# Reshaping a minibinder against MraZ

The target is the transcriptional regulator MraZ from a Rhodospirillaceae bacterium.

Target sequence: MASFIGTFTNRIDRKGRVSVPARFRAALAAPPAAGAFNGVVVSPNGGLGAIDACDRQRIEDTIDRLDARDGLTAEEQEAIELVLSDSEELPFDGEGRIILPERLIALAGIEDKAVFVGIGRVFQVWSPERREAWKSEASEGPLGKIGLKDLWSLGAGGAA

Starting binder: SRKKELIKEAHRLAFELYKISGGKIQLPFGFFAFAFHEIEDMNEEQLENLIKIYKKLIKEVKQ

Predicted structure:
Amino acid sequence: MASFIGTFTNRIDRKGRVSVPARFRAALAAPPAAGAFNGVVVSPNGGLGAIDACDRQRIEDTIDRLDARDGLTAEEQEAIELVLSDSEELPFDGEGRIILPERLIALAGIEDKAVFVGIGRVFQVWSPERREAWKSEASEGPLGKIGLKDLWSLGAGGAA
Amino acid sequence: SRKKELIKEAHRLAFELYKISGGKIQLPFGFFAFAFHEIEDMNEEQLENLIKIYKKLIKEVKQ
């Protein structure tokens, strides 16, 4: 199960080529035996103006859960299906780099630097400027009113 | 079952929060995660707490 933690900034060239942080590449590594895909799945995140990223196994697990048709309304299923249809598989080259499509670079406002942000089971790719703006807006808006007390209550009822 | 009902409520509220915030709030897991593994793997108390947080955020967004 992939885990993505930390924030890393790498330069991106004019062709959209960028190195994925080594820790994220290690977490994305597929088992070698089963026709393995060595790369990352990306999708536009229009609401944040960023790029979502995950391993292929998470996409396959998502598809399996949609096929079970359990717990979701038709609108929720359609939203997830739209995300899947907008997703793209990007292979690593021999040096651990990917080529971001021009449409995703434009969506994210990325120029010469890309910020890789681990958020648990997935990561995101941002422009530095938009990431800073989002953090400022988040701290001042409704999200800034969510404290550690609220987050700890998510863990208080679990077996840990 | 009750757990299934809580999962449905949590998905609905997560989606509502996403829509009313214009996509700016995708808590806590980003869009790929919020409707799937993390919510479905929670126990009932975790789900009840998540639902409370979602309702609080929805109220704040509407204010």

Every structure and change in binding described here is a computed prediction rather than a measurement.

## 1. Q26H and H37F

In the starting binder, our first baseline, loop residue Gln26 hydrogen-bonds to target Asn45 and touches Leu48. His37, on binder helix 2, lies against target Arg58, Asp61 and Arg65. Does the binder bind better with Q26H and H37F?

Prediction: No, worse, so the baseline stays. His26 keeps the Leu48 contact but loses the hydrogen bond. Phe37 keeps the same neighbours and adds a backbone hydrogen bond to Arg65, which binder Phe36 no longer touches. The lost bond, or a nonpolar ring among charges, could be responsible.

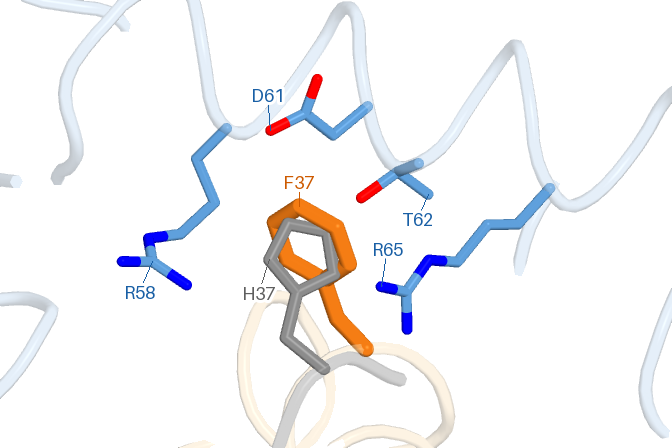
H37F, with the old side chain in gray, the new one in orange, and target Arg58, Asp61, Thr62 and Arg65 in blue. Here and below, any dashes link polar atoms that lie close in one sampled model; the text follows the consensus of the predictions, so the two can differ.

## 2. K24M and N49H

Binder Lys24, in the loop, grazes target Gly47, Leu48, Trp134 and Glu137. Asn49, on binder helix 3, hydrogen-bonds to the backbone of target Ser153. Would ordering K24M with N49H give us a better binder?

Prediction: No, a far worse binder, and we keep neither mutation. The complex cannot be modelled reliably, so there are no new contacts to explain the loss or assign it to either position.

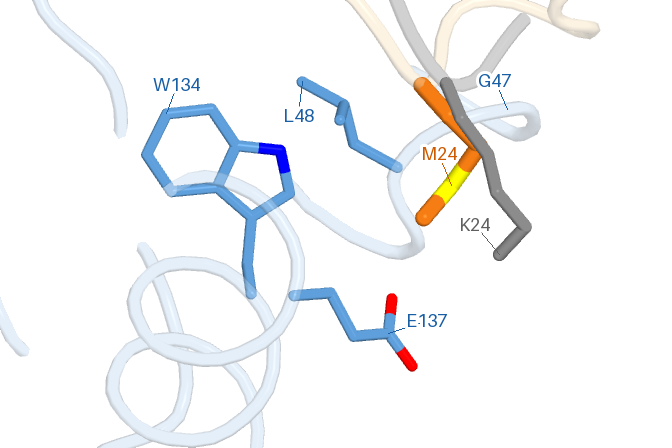
K24M beside target Gly47, Leu48, Trp134 and Glu137.

## 3. L27A and E45K

The binder's loop residue Leu27 rests on target Leu143, while its Glu45, on helix 3, has no lasting partner on the target. Would L27A with E45K be a gain or a loss for binding?

Prediction: Neither one, and the baseline stands. Neither new residue holds a target contact. Binder Phe32 leaves target Val83, while binder Lys56 picks up target Ile146. The leucine's packing appears dispensable here.

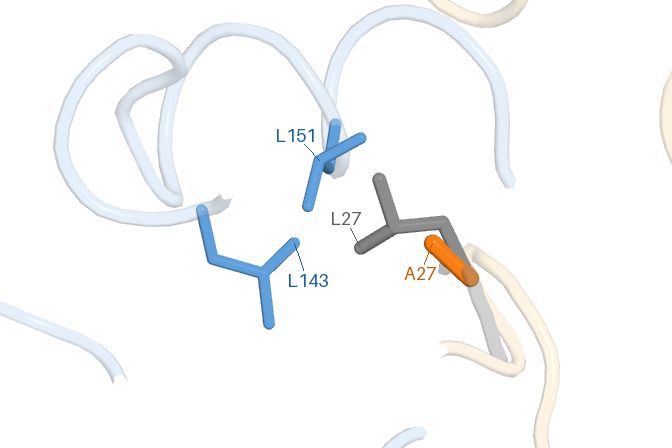
L27A beside target Leu143 and Leu151.

## 4. F31L

Phe31, in the binder loop just before helix 2, touches target Val83. Following F31L, how does binding compare with the baseline?

Prediction: It is comparable, so Phe31 stays. Leu31 touches target Asn45, Asp52 and Val83, and its backbone hydrogen-bonds to Asp52. Other contacts come and go, with binder Lys56 losing its salt bridge to target Asp150. A smaller hydrophobic side chain seems tolerated in this baseline, perhaps because gains and losses cancel.

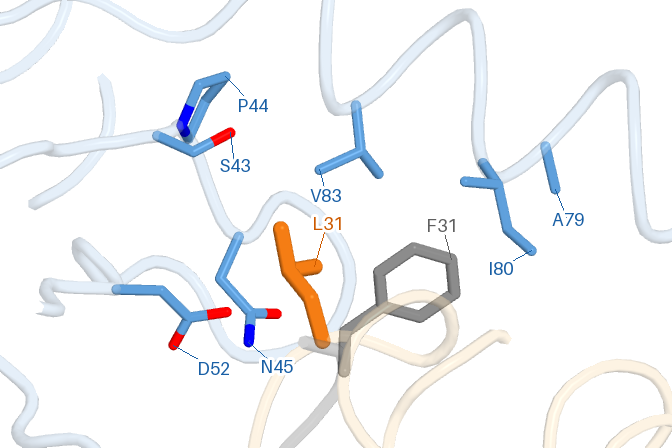
F31L among target residues including Asn45, Asp52 and Val83.

## 5. K24R and H37M

Binder Lys24 only brushes the target near Glu137, and binder His37 meets target Arg58, Asp61 and Arg65. Does the binder bind better with K24R and H37M?

Prediction: Yes, better, and this design becomes the baseline. Arg24 hydrogen-bonds to the backbones of target Gly47 and Leu48 and forms a salt bridge with Glu137, while its own backbone bonds to Trp134. Met37 lies against target Asp61 and Thr62. Arginine's broad, charged tip can serve several acceptors at once, and flexible methionine may fit this target helix better than either ring, histidine or phenylalanine. The two mutations' effects cannot be separated.

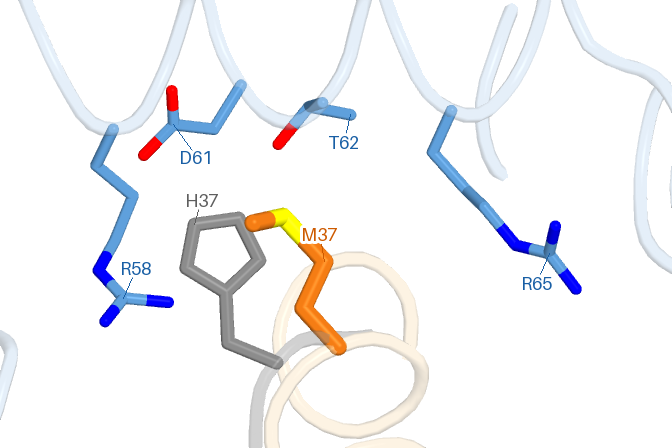
H37M beside target Arg58, Asp61, Thr62 and Arg65.

## 6. F15M and F34V

Phe15, on binder helix 1, contacts target Glu75 and Ala79. Phe34, on binder helix 2, contacts target Cys54, Ile59 and Val83. Would ordering F15M with F34V improve on what we have?

Prediction: Yes, a better binder, and both mutations carry forward. Met15 touches target Glu75 and Glu76, and Val34 touches target Arg58 and Val122. Binder Phe31 now reaches target Ile59, and binder Phe32 reaches target Ala79. Removing the bulky rings may let these remaining phenylalanines settle onto the vacated surface.

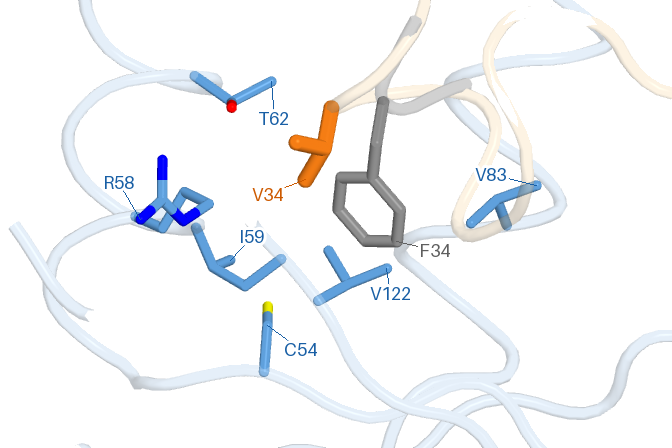
F34V among target Cys54, Arg58, Ile59, Thr62, Val83 and Val122.

## 7. A33I and F36W

On binder helix 2, Ala33 scarcely reaches target Thr62, Ile80, Val83 and Leu84, while Phe36 lies against target Leu72, Glu76 and Ile80. Would A33I with F36W be a gain or a loss?

Prediction: A gain, giving us a new baseline. Ile33 packs against the residues that alanine only skimmed, and also against target Ile59. Trp36 touches target Glu76 and Ile80. Filling the hydrophobic space between the target's helices is a plausible reason, although the tryptophan may contribute too.

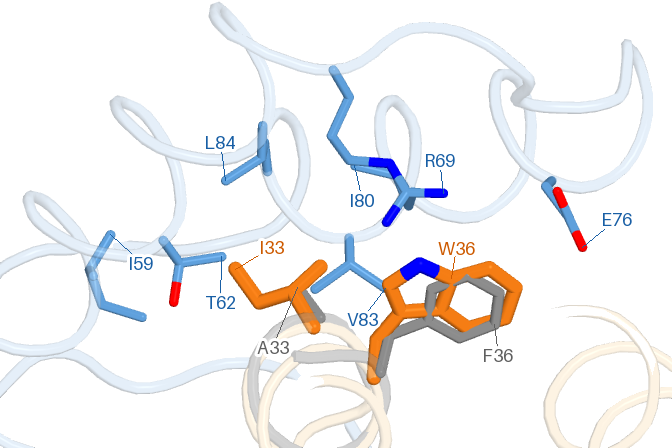
A33I and F36W with target Ile59, Thr62, Arg69, Glu76, Ile80, Val83 and Leu84.

## 8. E40Q and L57M

Glu40, on binder helix 2, forms a salt bridge with target Arg69. Leu57, on binder helix 3, sits against target Pro142, Leu143 and Ile146. Following E40Q and L57M, how does the binder compare?

Prediction: It binds far worse than the baseline, which we keep. No trustworthy bound arrangement emerges. Glutamine lacks the charge for a salt bridge, and methionine lacks leucine's branched shape, but either explanation is conjecture.

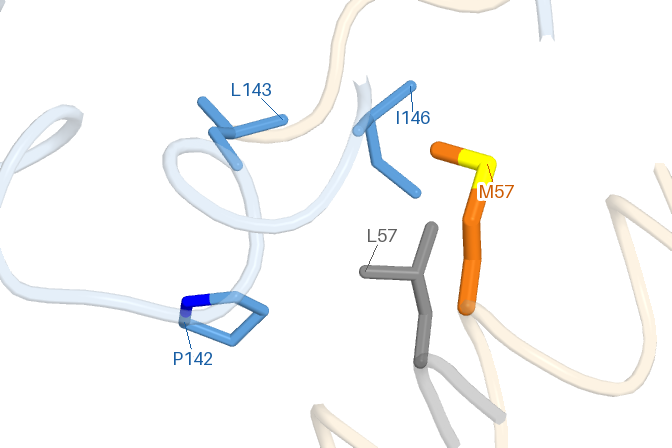
L57M beside target Pro142, Leu143 and Ile146.

## 9. Q46H

Gln46, on binder helix 3, touches Gly157 near the end of the target chain. Does the binder bind better with Q46H?

Prediction: No, about the same, and Gln46 stays. His46 only skims target Ser153, Leu154, Gly155 and Gly158. This glycine-rich stretch probably offers either side chain little to grip.

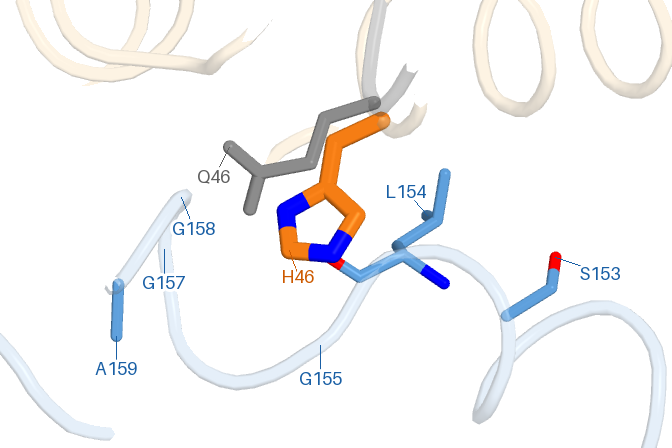
Q46H near target Ser153, Leu154, Gly155, Gly157 and Gly158.

## 10. K56R

Lys56, on binder helix 3, leans on target Ile146. Would ordering K56R give us a better binder?

Prediction: No, an equivalent one, so we retain lysine. Arg56 hydrogen-bonds to the backbone of target Lys145 and forms a salt bridge with Asp150, but gives up the packing. Polar groups must shed water to pair, which may offset what the new bonds offer.

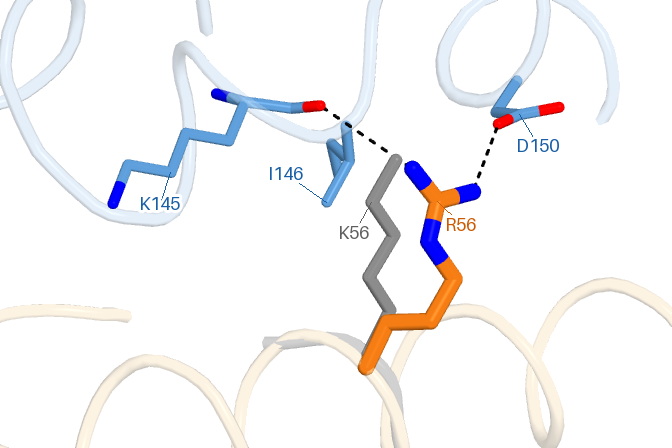
K56R beside target Lys145, Ile146 and Asp150.

## 11. K19E and F31V

Lys19, on binder helix 1, forms a salt bridge with target Glu75. Binder Phe31 now occupies a pocket lined by target Ser43, Asp52, Ala53, Cys54, Ile59, Val83 and Val122, with a backbone hydrogen bond to Asp52. Would K19E with F31V be a gain or a loss?

Prediction: A loss, and the baseline is unchanged. Glu19 loses the salt bridge, and Val31 touches only Asp52 and Cys54, without the hydrogen bond. Leucine was tolerated in an earlier baseline, but valine may be too short to fill this pocket. Reversing the charge near Glu75 could also cost binding.

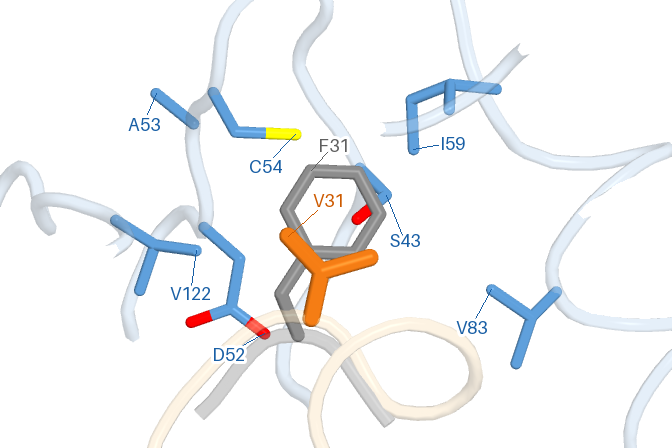
F31V among target residues including Asp52, Cys54, Ile59, Val83 and Val122.

## 12. F29G

Phe29, in the binder loop, rests against target Trp134 and Leu143. Following F29G, how does the binder compare with the baseline?

Prediction: It binds better and becomes the baseline. Gly29 merely grazes target Ile119, so the contacts do not explain the gain. Glycine permits backbone angles that other residues disfavor, and may relieve strain in the loop.

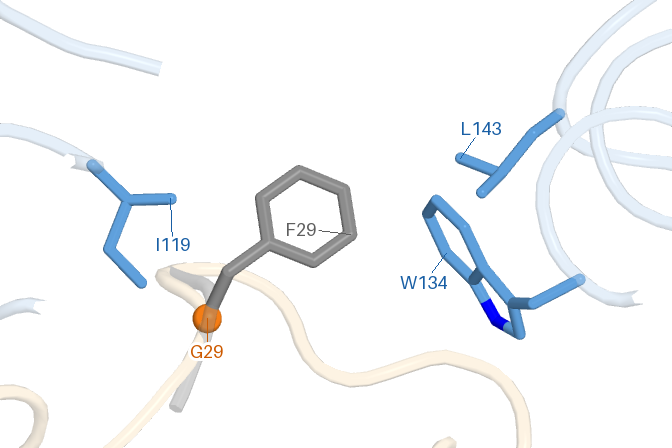
F29G near target Ile119, Trp134 and Leu143.

## 13. F32I

Phe32, on binder helix 2, covers target Ala79, Ile80 and Val83. Does the binder bind better with F32I?

Prediction: No, far worse, so Phe32 stays. Ile32 makes only glancing contact with Val83. Binder Arg24 also loses its bonds to target Gly47 and Leu48, although binder Gln26 gains contacts with target Ile119 and Gln124. Both side chains are hydrophobic, which suggests that the ring's reach and flat shape matter.

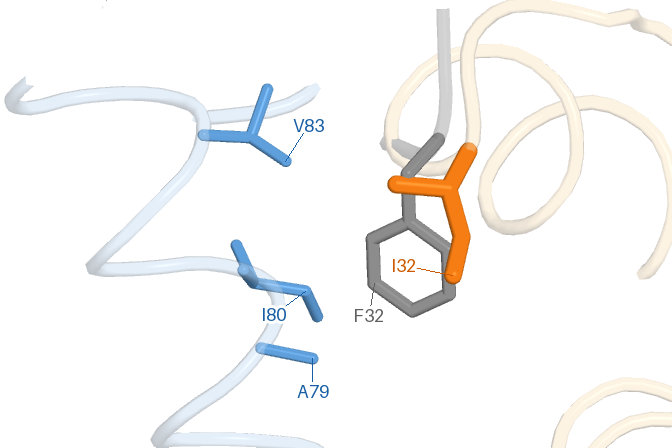
F32I beside target Ala79, Ile80 and Val83.

## 14. E40W

Binder Glu40 lies along target Arg69 and pairs with its charge. Would ordering E40W give us a better binder?

Prediction: No, a worse one, and we keep glutamate. Trp40 lies against target Arg65 and Arg69, but the salt bridge is gone. This basic patch seems to prefer a negative charge to extra surface, which also fits the loss when E40Q accompanied L57M.

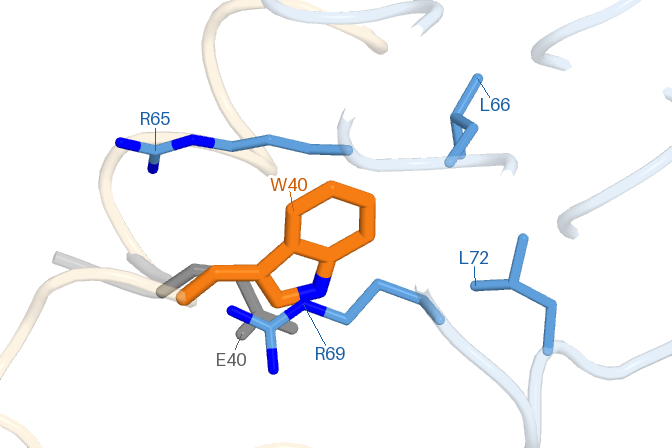
E40W beside target Arg65, Leu66, Arg69 and Leu72.

## 15. I25T and F31M

In the binder loop, Ile25 touches target Pro142 and Leu143, while Phe31 fills its pocket, now reaching target Val41 and Val42 as well. Would I25T with F31M be a gain or a loss?

Prediction: A large loss, and neither mutation is kept. The binder's placement is too uncertain to read contacts from. Threonine may be too polar for the hydrophobic patch, or flexible methionine may fill the pocket poorly.

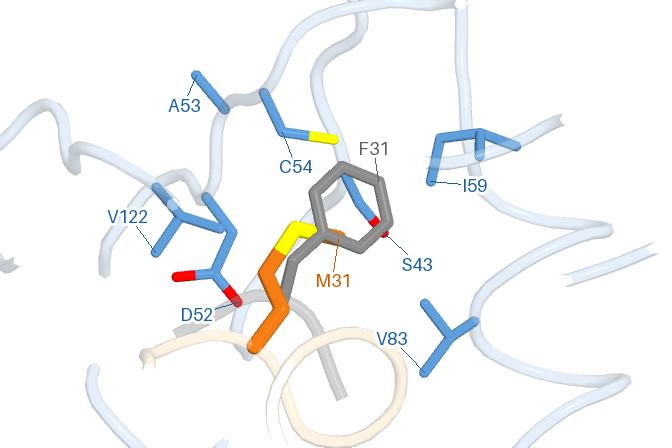
F31M among target residues including Ser43, Asp52, Cys54, Ile59 and Val83.

## 16. L50D

Leu50, on binder helix 3, meets target Leu154. Following L50D, how does binding compare with the baseline?

Prediction: It is far worse, so leucine stays. Asp50 still touches Leu154 and hydrogen-bonds to the backbone of target Gly155, but the binder shifts, and its Arg24 loses the bonds to target Gly47, Leu48 and Trp134. Placing a charge against a hydrophobic side chain is probably costly enough to unsettle distant contacts.

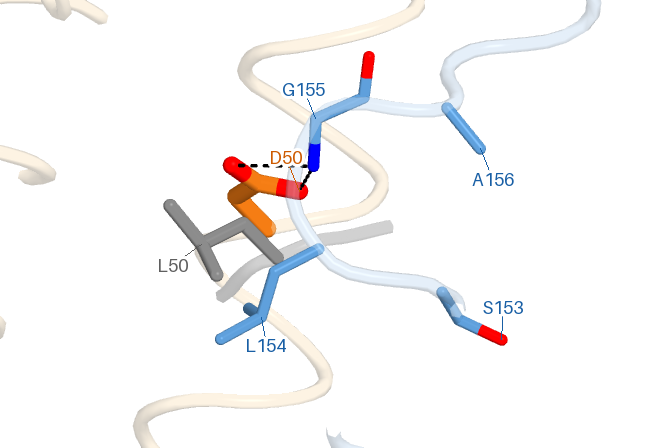
L50D beside target Ser153, Leu154, Gly155 and Ala156.

## The resulting binder

Design 12 is the best overall, carrying F15M, K24R, F29G, A33I, F34V, F36W and H37M. It is predicted to bind far better than the starting binder, and its interface is modelled with confidence.

Final sequence: SRKKELIKEAHRLAMELYKISGGRIQLPGGFFIVAWMEIEDMNEEQLENLIKIYKKLIKEVKQ

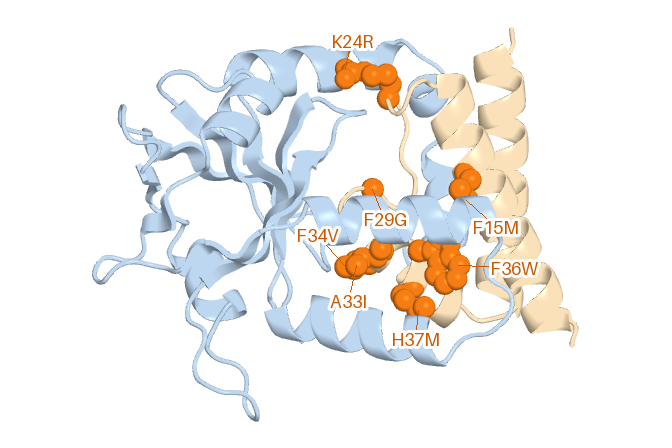
The final complex, with the target in pale blue, the binder in pale orange and the side chains that differ from the start as orange spheres.

## What does MraZ want from a binder?

The predictions favor a closely fitted hydrophobic centre: binder Phe31 in the pocket around target Cys54, binder Phe32 across target Ala79, Ile80 and Val83, and binder Ile33 between the target's helices. The binder's Met15, Val34, Trp36 and Met37 add packing, though each, like Ile33 and Arg24, arrived with a second mutation. On a separate patch, they favor keeping nonpolar Ile25, Leu50 and Leu57 on the binder, facing target Pro142, Leu143 and Leu154.

Around these patches, the predictions favor complementary charges, with binder Arg24, Lys19 and Glu40 facing target Glu137, Glu75 and Arg69 respectively. They also favor glycine over phenylalanine at binder position 29.

They argue against isoleucine at binder position 32, aspartate at 50 and removing the charge at 40. Valine or methionine at 31 is suspect, though neither was tried alone. An added hydrogen bond or salt bridge does not by itself ensure better predicted binding.